Designing a minibinder against TsaE

Target sequence: MKYIATSVEETYKIASEIVKKYVKKYNIVFFLLYGNLGSGKTEFVKGVAEGLGFNKKQIKSPTFVYVTEVFNKKYKLFHIDFYRIEKKFVSDIVHDLLENIDLERKKMVFCFEWADKISYKTKLLLANITHAVIAEIKFKMVSSTERKIVVYEK

Starting binder: DDALRRAIAALRAAAPEVAGLDEADLRRKGLHVGPVPRRSGRRRPRIVRFYVLFPQDPDVYVRYTVYVPRP

Computed backbone of the complex, before any changes:
Amino acid sequence: MKYIATSVEETYKIASEIVKKYVKKYNIVFFLLYGNLGSGKTEFVKGVAEGLGFNKKQIKSPTFVYVTEVFNKKYKLFHIDFYRIEKKFVSDIVHDLLENIDLERKKMVFCFEWADKISYKTKLLLANITHAVIAEIKFKMVSSTERKIVVYEK
Amino acid sequence: DDALRRAIAALRAAAPEVAGLDEADLRRKGLHVGPVPRRSGRRRPRIVRFYVLFPQDPDVYVRYTVYVPRP
């Protein structure tokens, strides 16, 4: 699926629509986000948060904090940013997150920024989780106001 | 150690709710420092972790986690 967002607000709406569709069908949603700085990844995460009933202000770029978790009655939302993390440590963080993965009460959504640092072996681990879906999302800055968002469901 | 000090500083920078609190204040308010609290045969990552609660919506919280690299 391909989207064109002409504003930050359109990115929020697109992301909210996408996450609402996935959480109806799956208990666990992994969003793997790819793109350069300023391509719309963090704004997409804010739209995901809004779609799940969180306040967008609770989502900030976690450049200095690797993992932010927000939690409500229905959902857990994890925002992970690998920008400042050496690739060799990424597997440890993913395994830690998966140790807390639990299907009994709340649906879970994971947003991985800089997902290109996730190894193939680690992606296979995510793909084998029961009742989960992986969506790889590629962001491209087309102009100062336009972003291209392409979703590949795995 | 320096890695821990940097992890606490990163938490303060990212969490506006606690930006003005020093380490002693954070520990009094429930800052967790140490390994991930799990029973596992595996080596567990070191973390700095803090919960922010919202009095008007007690079913909502934010949990910040910073991973502290081992030497």

The target is the tRNA threonylcarbamoyladenosine biosynthesis protein TsaE of an Elusimicrobiota bacterium. The site includes a loop carrying Pro62 to Val65, a strand from Tyr66 to Phe71, and a helical surface bearing Phe89, Asp92, Ile93, His95 and Asp96. All structures and shifts in binding described here come from computation, and none has been measured. Each design makes changes to the 71-residue binder's parent sequence, the best found so far.

1. The first design combines p.Asp59Asn in a loop with p.Val62Ile and p.Arg63Met in the third strand. The starting binder has no reliable placement on the target, so the old residues have no assignable partners. The design is predicted to bind worse and is dropped. It too lacks a reliable placement, leaving no contacts to explain the decline.

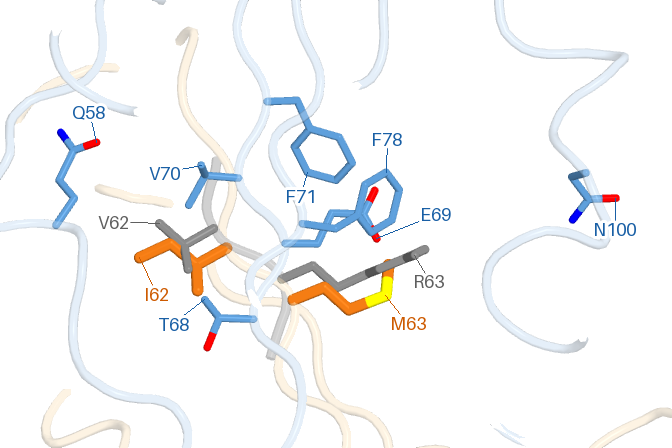
The changes p.Arg63Met and p.Val62Ile near target Thr68 to Phe71, with old side chains gray, new ones orange and target residues blue. These views use one predicted model apiece and draw its polar contacts as dashes; the text follows the consensus of the predictions, so the two can differ.

2. In the second strand, p.Gln56Leu replaces a polar residue, again without known partners. Predicted binding is far better, and this becomes the parent sequence. The binder now docks in a defined way, with Leu56 against target Gln58. That contact seems modest for so large an effect, so leucine may also help settle the binder's own strand.

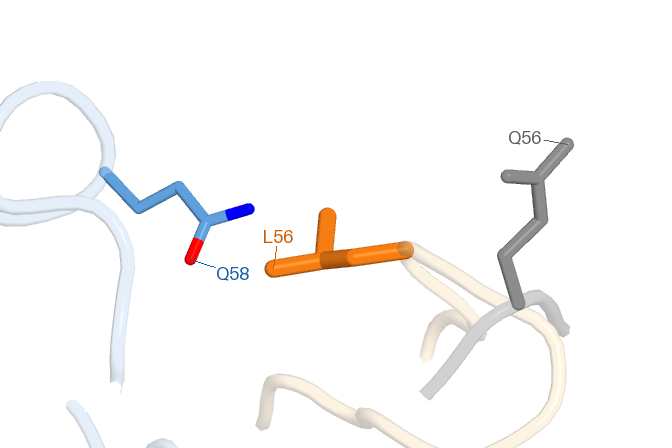
The change p.Gln56Leu beside target Gln58, with the old binder laid onto the new pose.

3. Next come p.Ala15Gln and p.Arg39His in loops, and p.Tyr67Met in the third strand. Ala15 grazes target Lys60, and Arg39 rests on target His95. Tyr67 lies against target Tyr66, Ile93 and Asp96, hydrogen-bonding to the aspartate. The combination is predicted to bind far worse and is discarded. Although His39 gains a hydrogen bond to target His95, Met67 loses both the bond to target Asp96 and the contact with target Tyr66. Losing the phenol ring is a plausible cause, though not an isolated one.

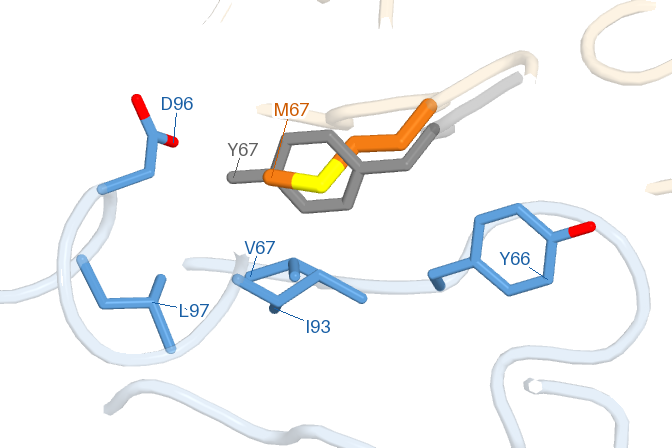
The change p.Tyr67Met among target Tyr66, Ile93 and Asp96.

4. The change p.Arg39Asn shortens the residue resting on target His95, while p.Tyr61Trp enlarges a third-strand residue that meets target Phe71 through packing and backbone hydrogen bonding. Predicted binding is essentially unchanged, and the parent sequence stays. Asn39 has no lasting partner, whereas Trp61 preserves both interactions, suggesting that another aromatic ring can serve there.

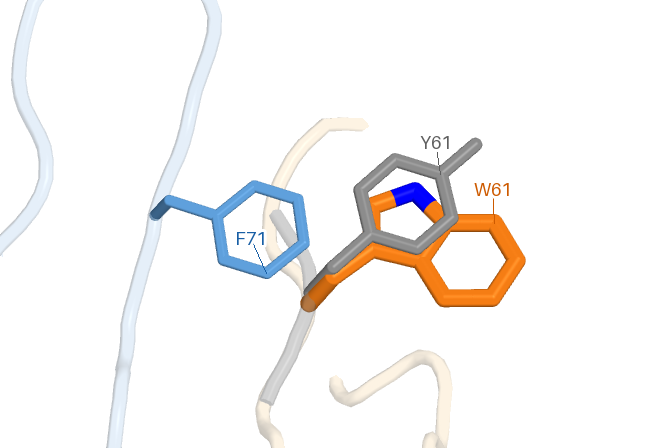
The change p.Tyr61Trp beside target Phe71.

5. Here p.Ile8Val and p.Ala14Asn alter the first helix, alongside p.Tyr61Pro. Ile8 has no lasting target contact, Ala14 touches target Val65, and Tyr61 pairs with target Phe71. The design is predicted to bind worse and is set aside. Asn14 hydrogen-bonds to the backbone of target Thr63, but backbone pairing disappears at binder position 61 and between binder Thr65 and target Tyr66. Proline has no amide hydrogen to donate and probably disturbs the strand, though its share is uncertain.

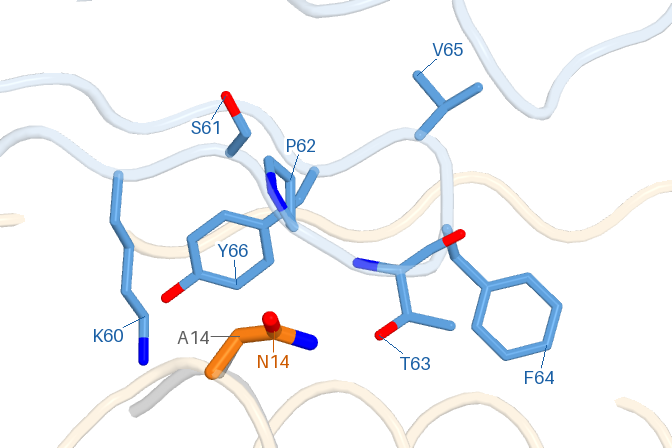
The change p.Ala14Asn near target Thr63, Val65 and Tyr66.

6. The pair p.Ala14Gln and p.Tyr67Arg replaces the alanine on target Val65 and the tyrosine bonded to target Asp96. The predicted result is far worse binding, so neither is kept. The binder no longer docks reliably. Arginine might seem a natural partner for aspartate, but it may be a poor substitute for the ring's packing; Gln14 could also be responsible.

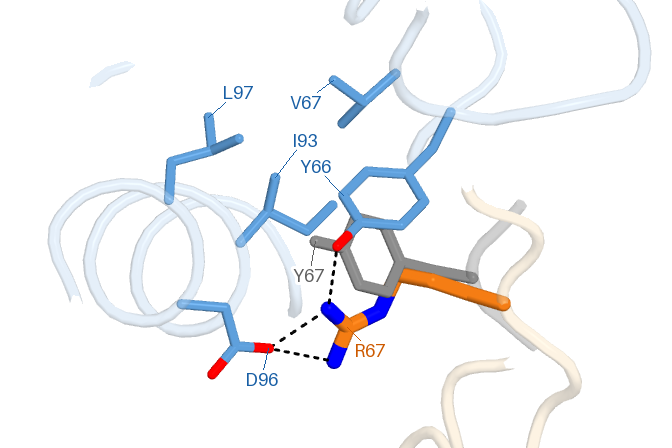
The change p.Tyr67Arg near target Tyr66, Ile93 and Asp96.

7. On its own, p.Ala14Asp puts a carboxylate where a methyl group touches target Val65. This design is predicted to bind better and becomes the parent sequence. Asp14 nestles against target Pro62, Thr63 and Val65 and hydrogen-bonds to the backbone of target Thr63, Phe64 and Val65. A short acidic side chain is well suited to accepting bonds from a loop's amide groups, which likely explains the gain.

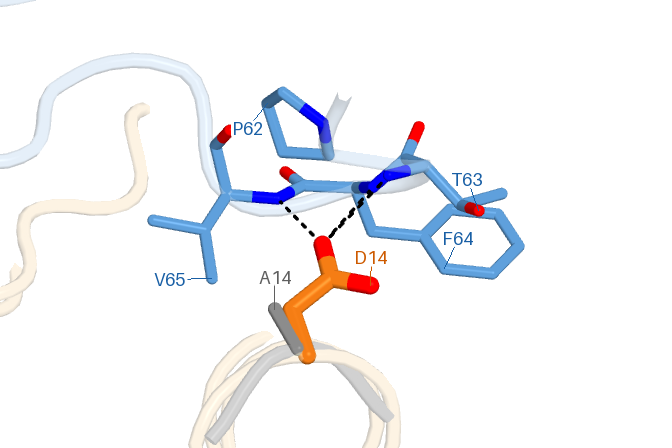
The change p.Ala14Asp at the target loop from Pro62 to Val65.

8. The changes p.Asp14His, p.Arg39Lys and p.Val66Trp replace that loop-binding aspartate, an arginine now hydrogen-bonded to target His95, and a third-strand valine touching target Val65. Binding is predicted to be worse, and the parent sequence stands. His14 trades the aspartate's network for a bond from its own backbone to target Lys60. Lys39 loses the arginine's hydrogen bond, and Trp66 still touches target Val65. The missing carboxylate is the likeliest of these causes.

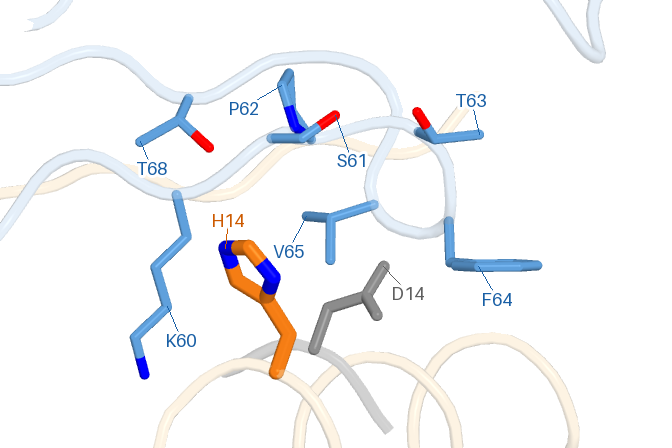
The change p.Asp14His near target Lys60 and Pro62 to Val65.

9. Alone, p.Tyr67His puts a smaller ring in place of the one meeting target Tyr66, Ile93 and Asp96. It is predicted to bind worse and is not retained. His67 still hydrogen-bonds to target Asp96, and binder Asp59 gains a salt bridge to target Lys73, but binder Thr65 loses its backbone pairing with target Tyr66. A bond to the aspartate is apparently insufficient; tyrosine's size may help position the strand.

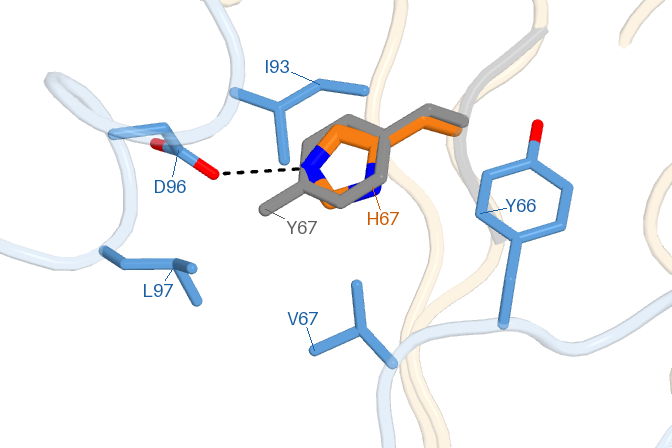
The change p.Tyr67His among target Tyr66, Val67, Ile93 and Asp96.

10. With p.Leu56Val, the side chain against target Gln58 becomes shorter. The prediction barely moves, so leucine remains. Val56 keeps the contact, suggesting that aliphatic character matters more here than exact length.

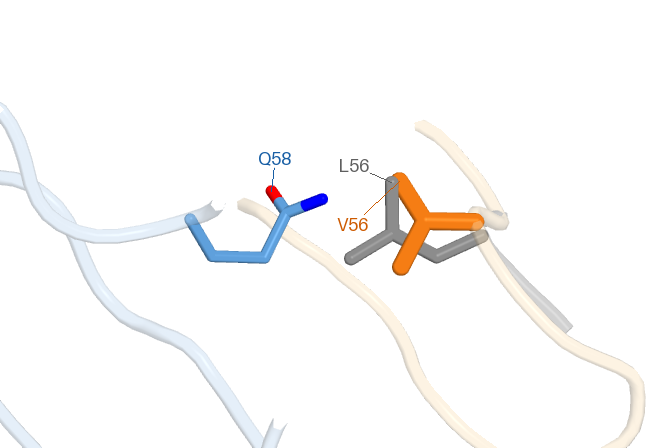
The change p.Leu56Val beside target Gln58.

11. Both p.Arg42Ala, in a loop, and p.Val52Ile, in the second strand, replace residues with no lasting target contact. Together they are predicted to bind better, and both enter the parent sequence. Neither new residue engages the target, so contacts do not explain the gain. An effect on the binder's own fold is possible.

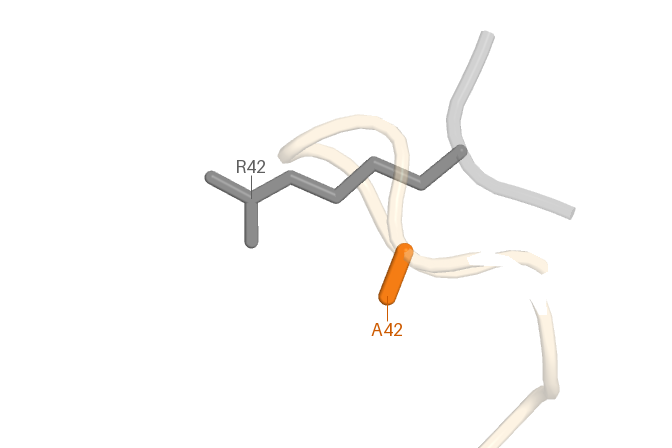
The change p.Arg42Ala, with no target residue close enough to draw.

12. This design joins p.Val18Ala in a loop, p.Arg39Ala, and p.Val48Ile in the second strand. Neither valine holds a target contact. Arg39 now hydrogen-bonds to target Ser91 and, through its backbone, to target Asp92; it rests on target His95 but lies near the like-charged target Lys121. Better binding is predicted, and all three changes carry forward. Ala39 keeps the backbone bond and fits against target Ser91 and His95. Salt bridges form from binder Arg38 to target Asp92 and from binder Asp59 to target Lys73. Relief of repulsion may contribute, although Ala18 and Ile48 could act indirectly.

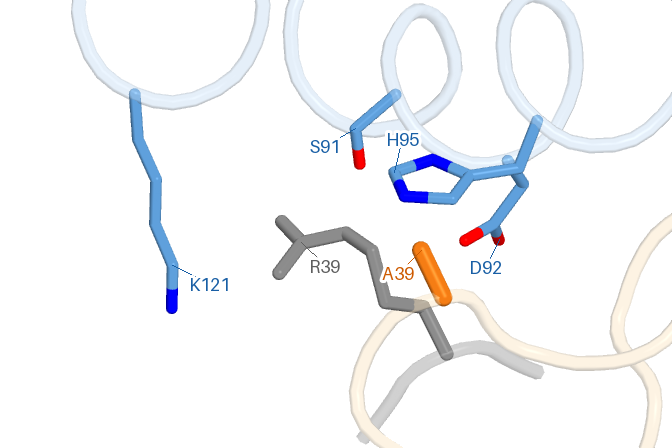
The change p.Arg39Ala near target Ser91, Asp92, His95 and Lys121.

13. In the same loop, p.Arg38Pro replaces the arginine that forms a salt bridge with target Asp92. Predicted binding stays about level, and arginine is kept. Pro38 only brushes the aspartate, while binder Ile47 gains contact with target Ile93. The bridge appears dispensable, perhaps because exposed charges are already well solvated.

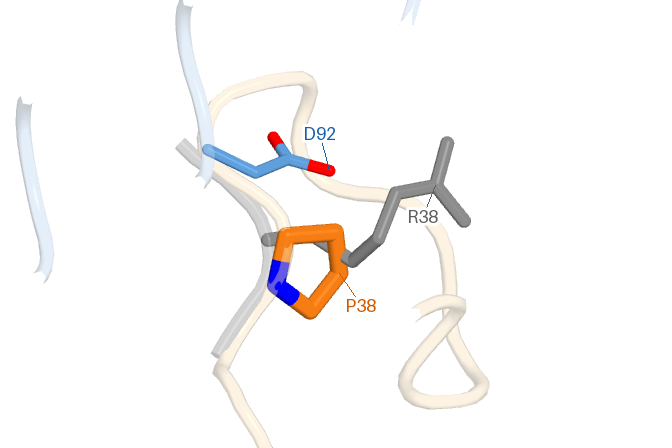
The change p.Arg38Pro beside target Asp92.

14. The changes p.Asp59Arg, p.Tyr61Arg and p.Thr65Ile run along the third strand and the loop before it. Asp59 bridges to target Lys73, Tyr61 pairs with target Phe71, and Thr65 pairs with the backbone of target Tyr66 and Val67. The design is predicted to bind far worse and is abandoned. The bridge and those backbone bonds vanish. Arg61 finds target Glu69 but also approaches target Lys76. Disrupted strand pairing and added positive charge near lysines probably combine, with no single change identifiable as the cause.

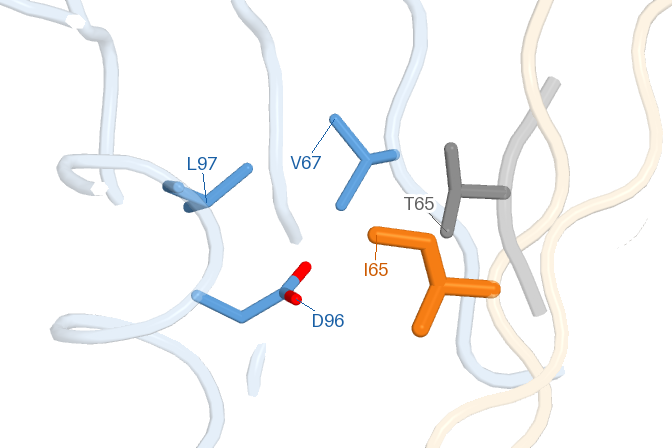
The change p.Thr65Ile near target Val67, Asp96 and Leu97.

15. In the first helix, p.Ala10Phe enlarges a residue touching target Phe64, while p.Thr65Met replaces the threonine paired with target Tyr66 and Val67. No appreciable difference is predicted, and the parent sequence is retained. Phe10 still meets target Phe64. Met65 packs against target Val67 and stays backbone-bonded to it, though no longer to target Tyr66. Extra hydrophobic bulk seems to bring no net benefit.

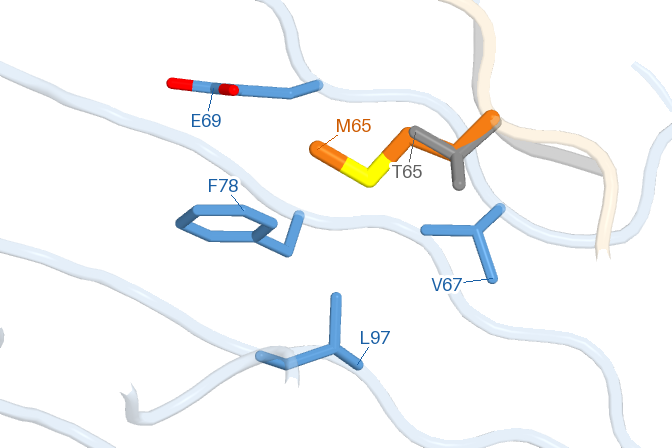
The change p.Thr65Met near target Val67, Glu69, Phe78 and Leu97.

16. The change p.Val60Thr introduces a hydroxyl into a third-strand side chain lying on target Phe54. The design is predicted to bind about as well, and valine stays. Thr60 keeps the contact, probably through its similar branched shape. The bridge from binder Asp59 to target Lys73 is lost at no evident cost.

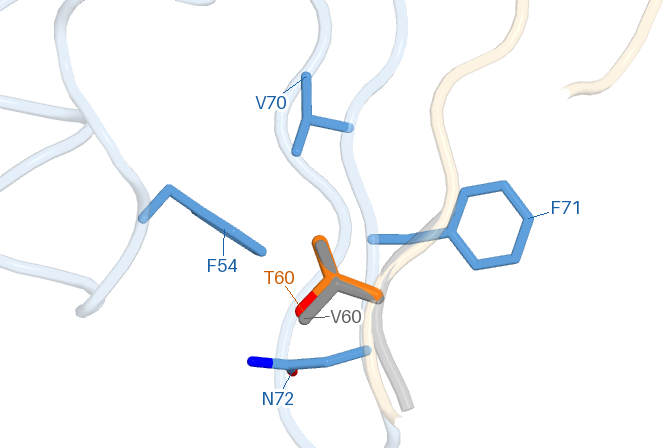
The change p.Val60Thr near target Phe54 and Val70 to Asn72.

17. With p.Ala39Val, a larger residue replaces the alanine that touches target Ser91 and His95 and is backbone-bonded to target Asp92. Predicted binding is comparable, so alanine remains. Val39 preserves these interactions and adds packing against target Asp92, which suggests spare room with little reward for filling it.

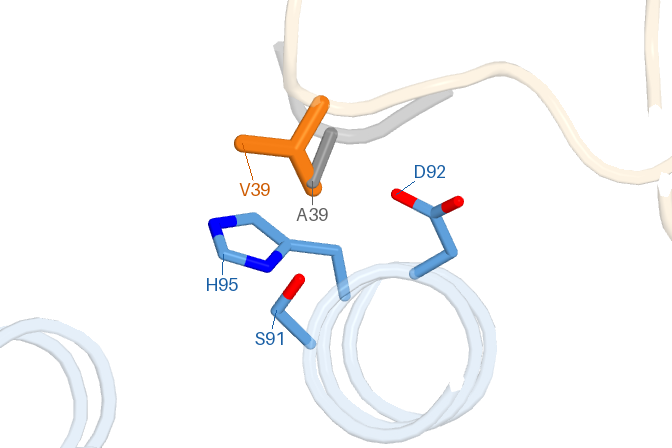
The change p.Ala39Val beside target Ser91, Asp92 and His95.

Design 12 is the best overall, with a confidently modelled interface and far better predicted binding than the starting binder. It carries p.Ala14Asp, p.Val18Ala, p.Arg39Ala, p.Arg42Ala, p.Val48Ile, p.Val52Ile and p.Gln56Leu.

Final binder: DDALRRAIAALRADAPEAAGLDEADLRRKGLHVGPVPRASGARRPRIIRFYILFPLDPDVYVRYTVYVPRP

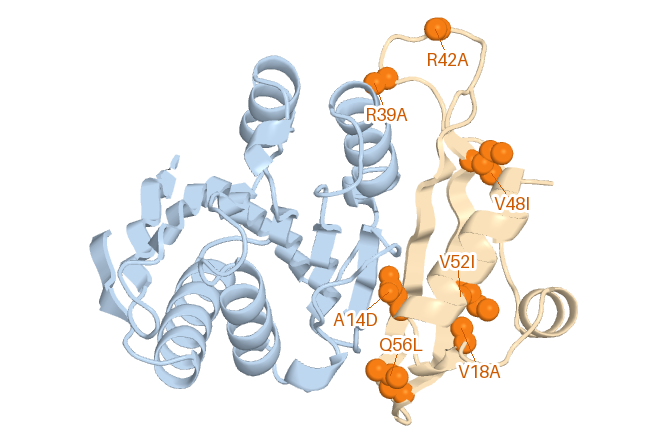
The final complex, with the target pale blue, the binder pale orange and side chains that differ from the start as orange spheres.

The predictions favor a binder whose third strand pairs with target Tyr66 to Phe71 through binder positions 61, 63 and 65, with an aromatic residue at 61. They favor leucine or valine at binder position 56 against target Gln58, aspartate at 14 for the backbone of target Thr63 to Val65, and tyrosine at 67 against target Tyr66, Ile93 and Asp96. Small uncharged residues suit binder position 39. Binder Arg46 and Arg49 form salt bridges with target Asp92 and Asp96, respectively, but their importance is untested, while the bridges from binder Arg38 and Asp59 appear optional.

The clearest thing to avoid is replacing binder Tyr67, since every design that does so is predicted to bind worse. On evidence from combined changes, the predictions also disfavor giving up binder Asp14, putting proline in the paired strand, and placing positive charge near the target's lysines.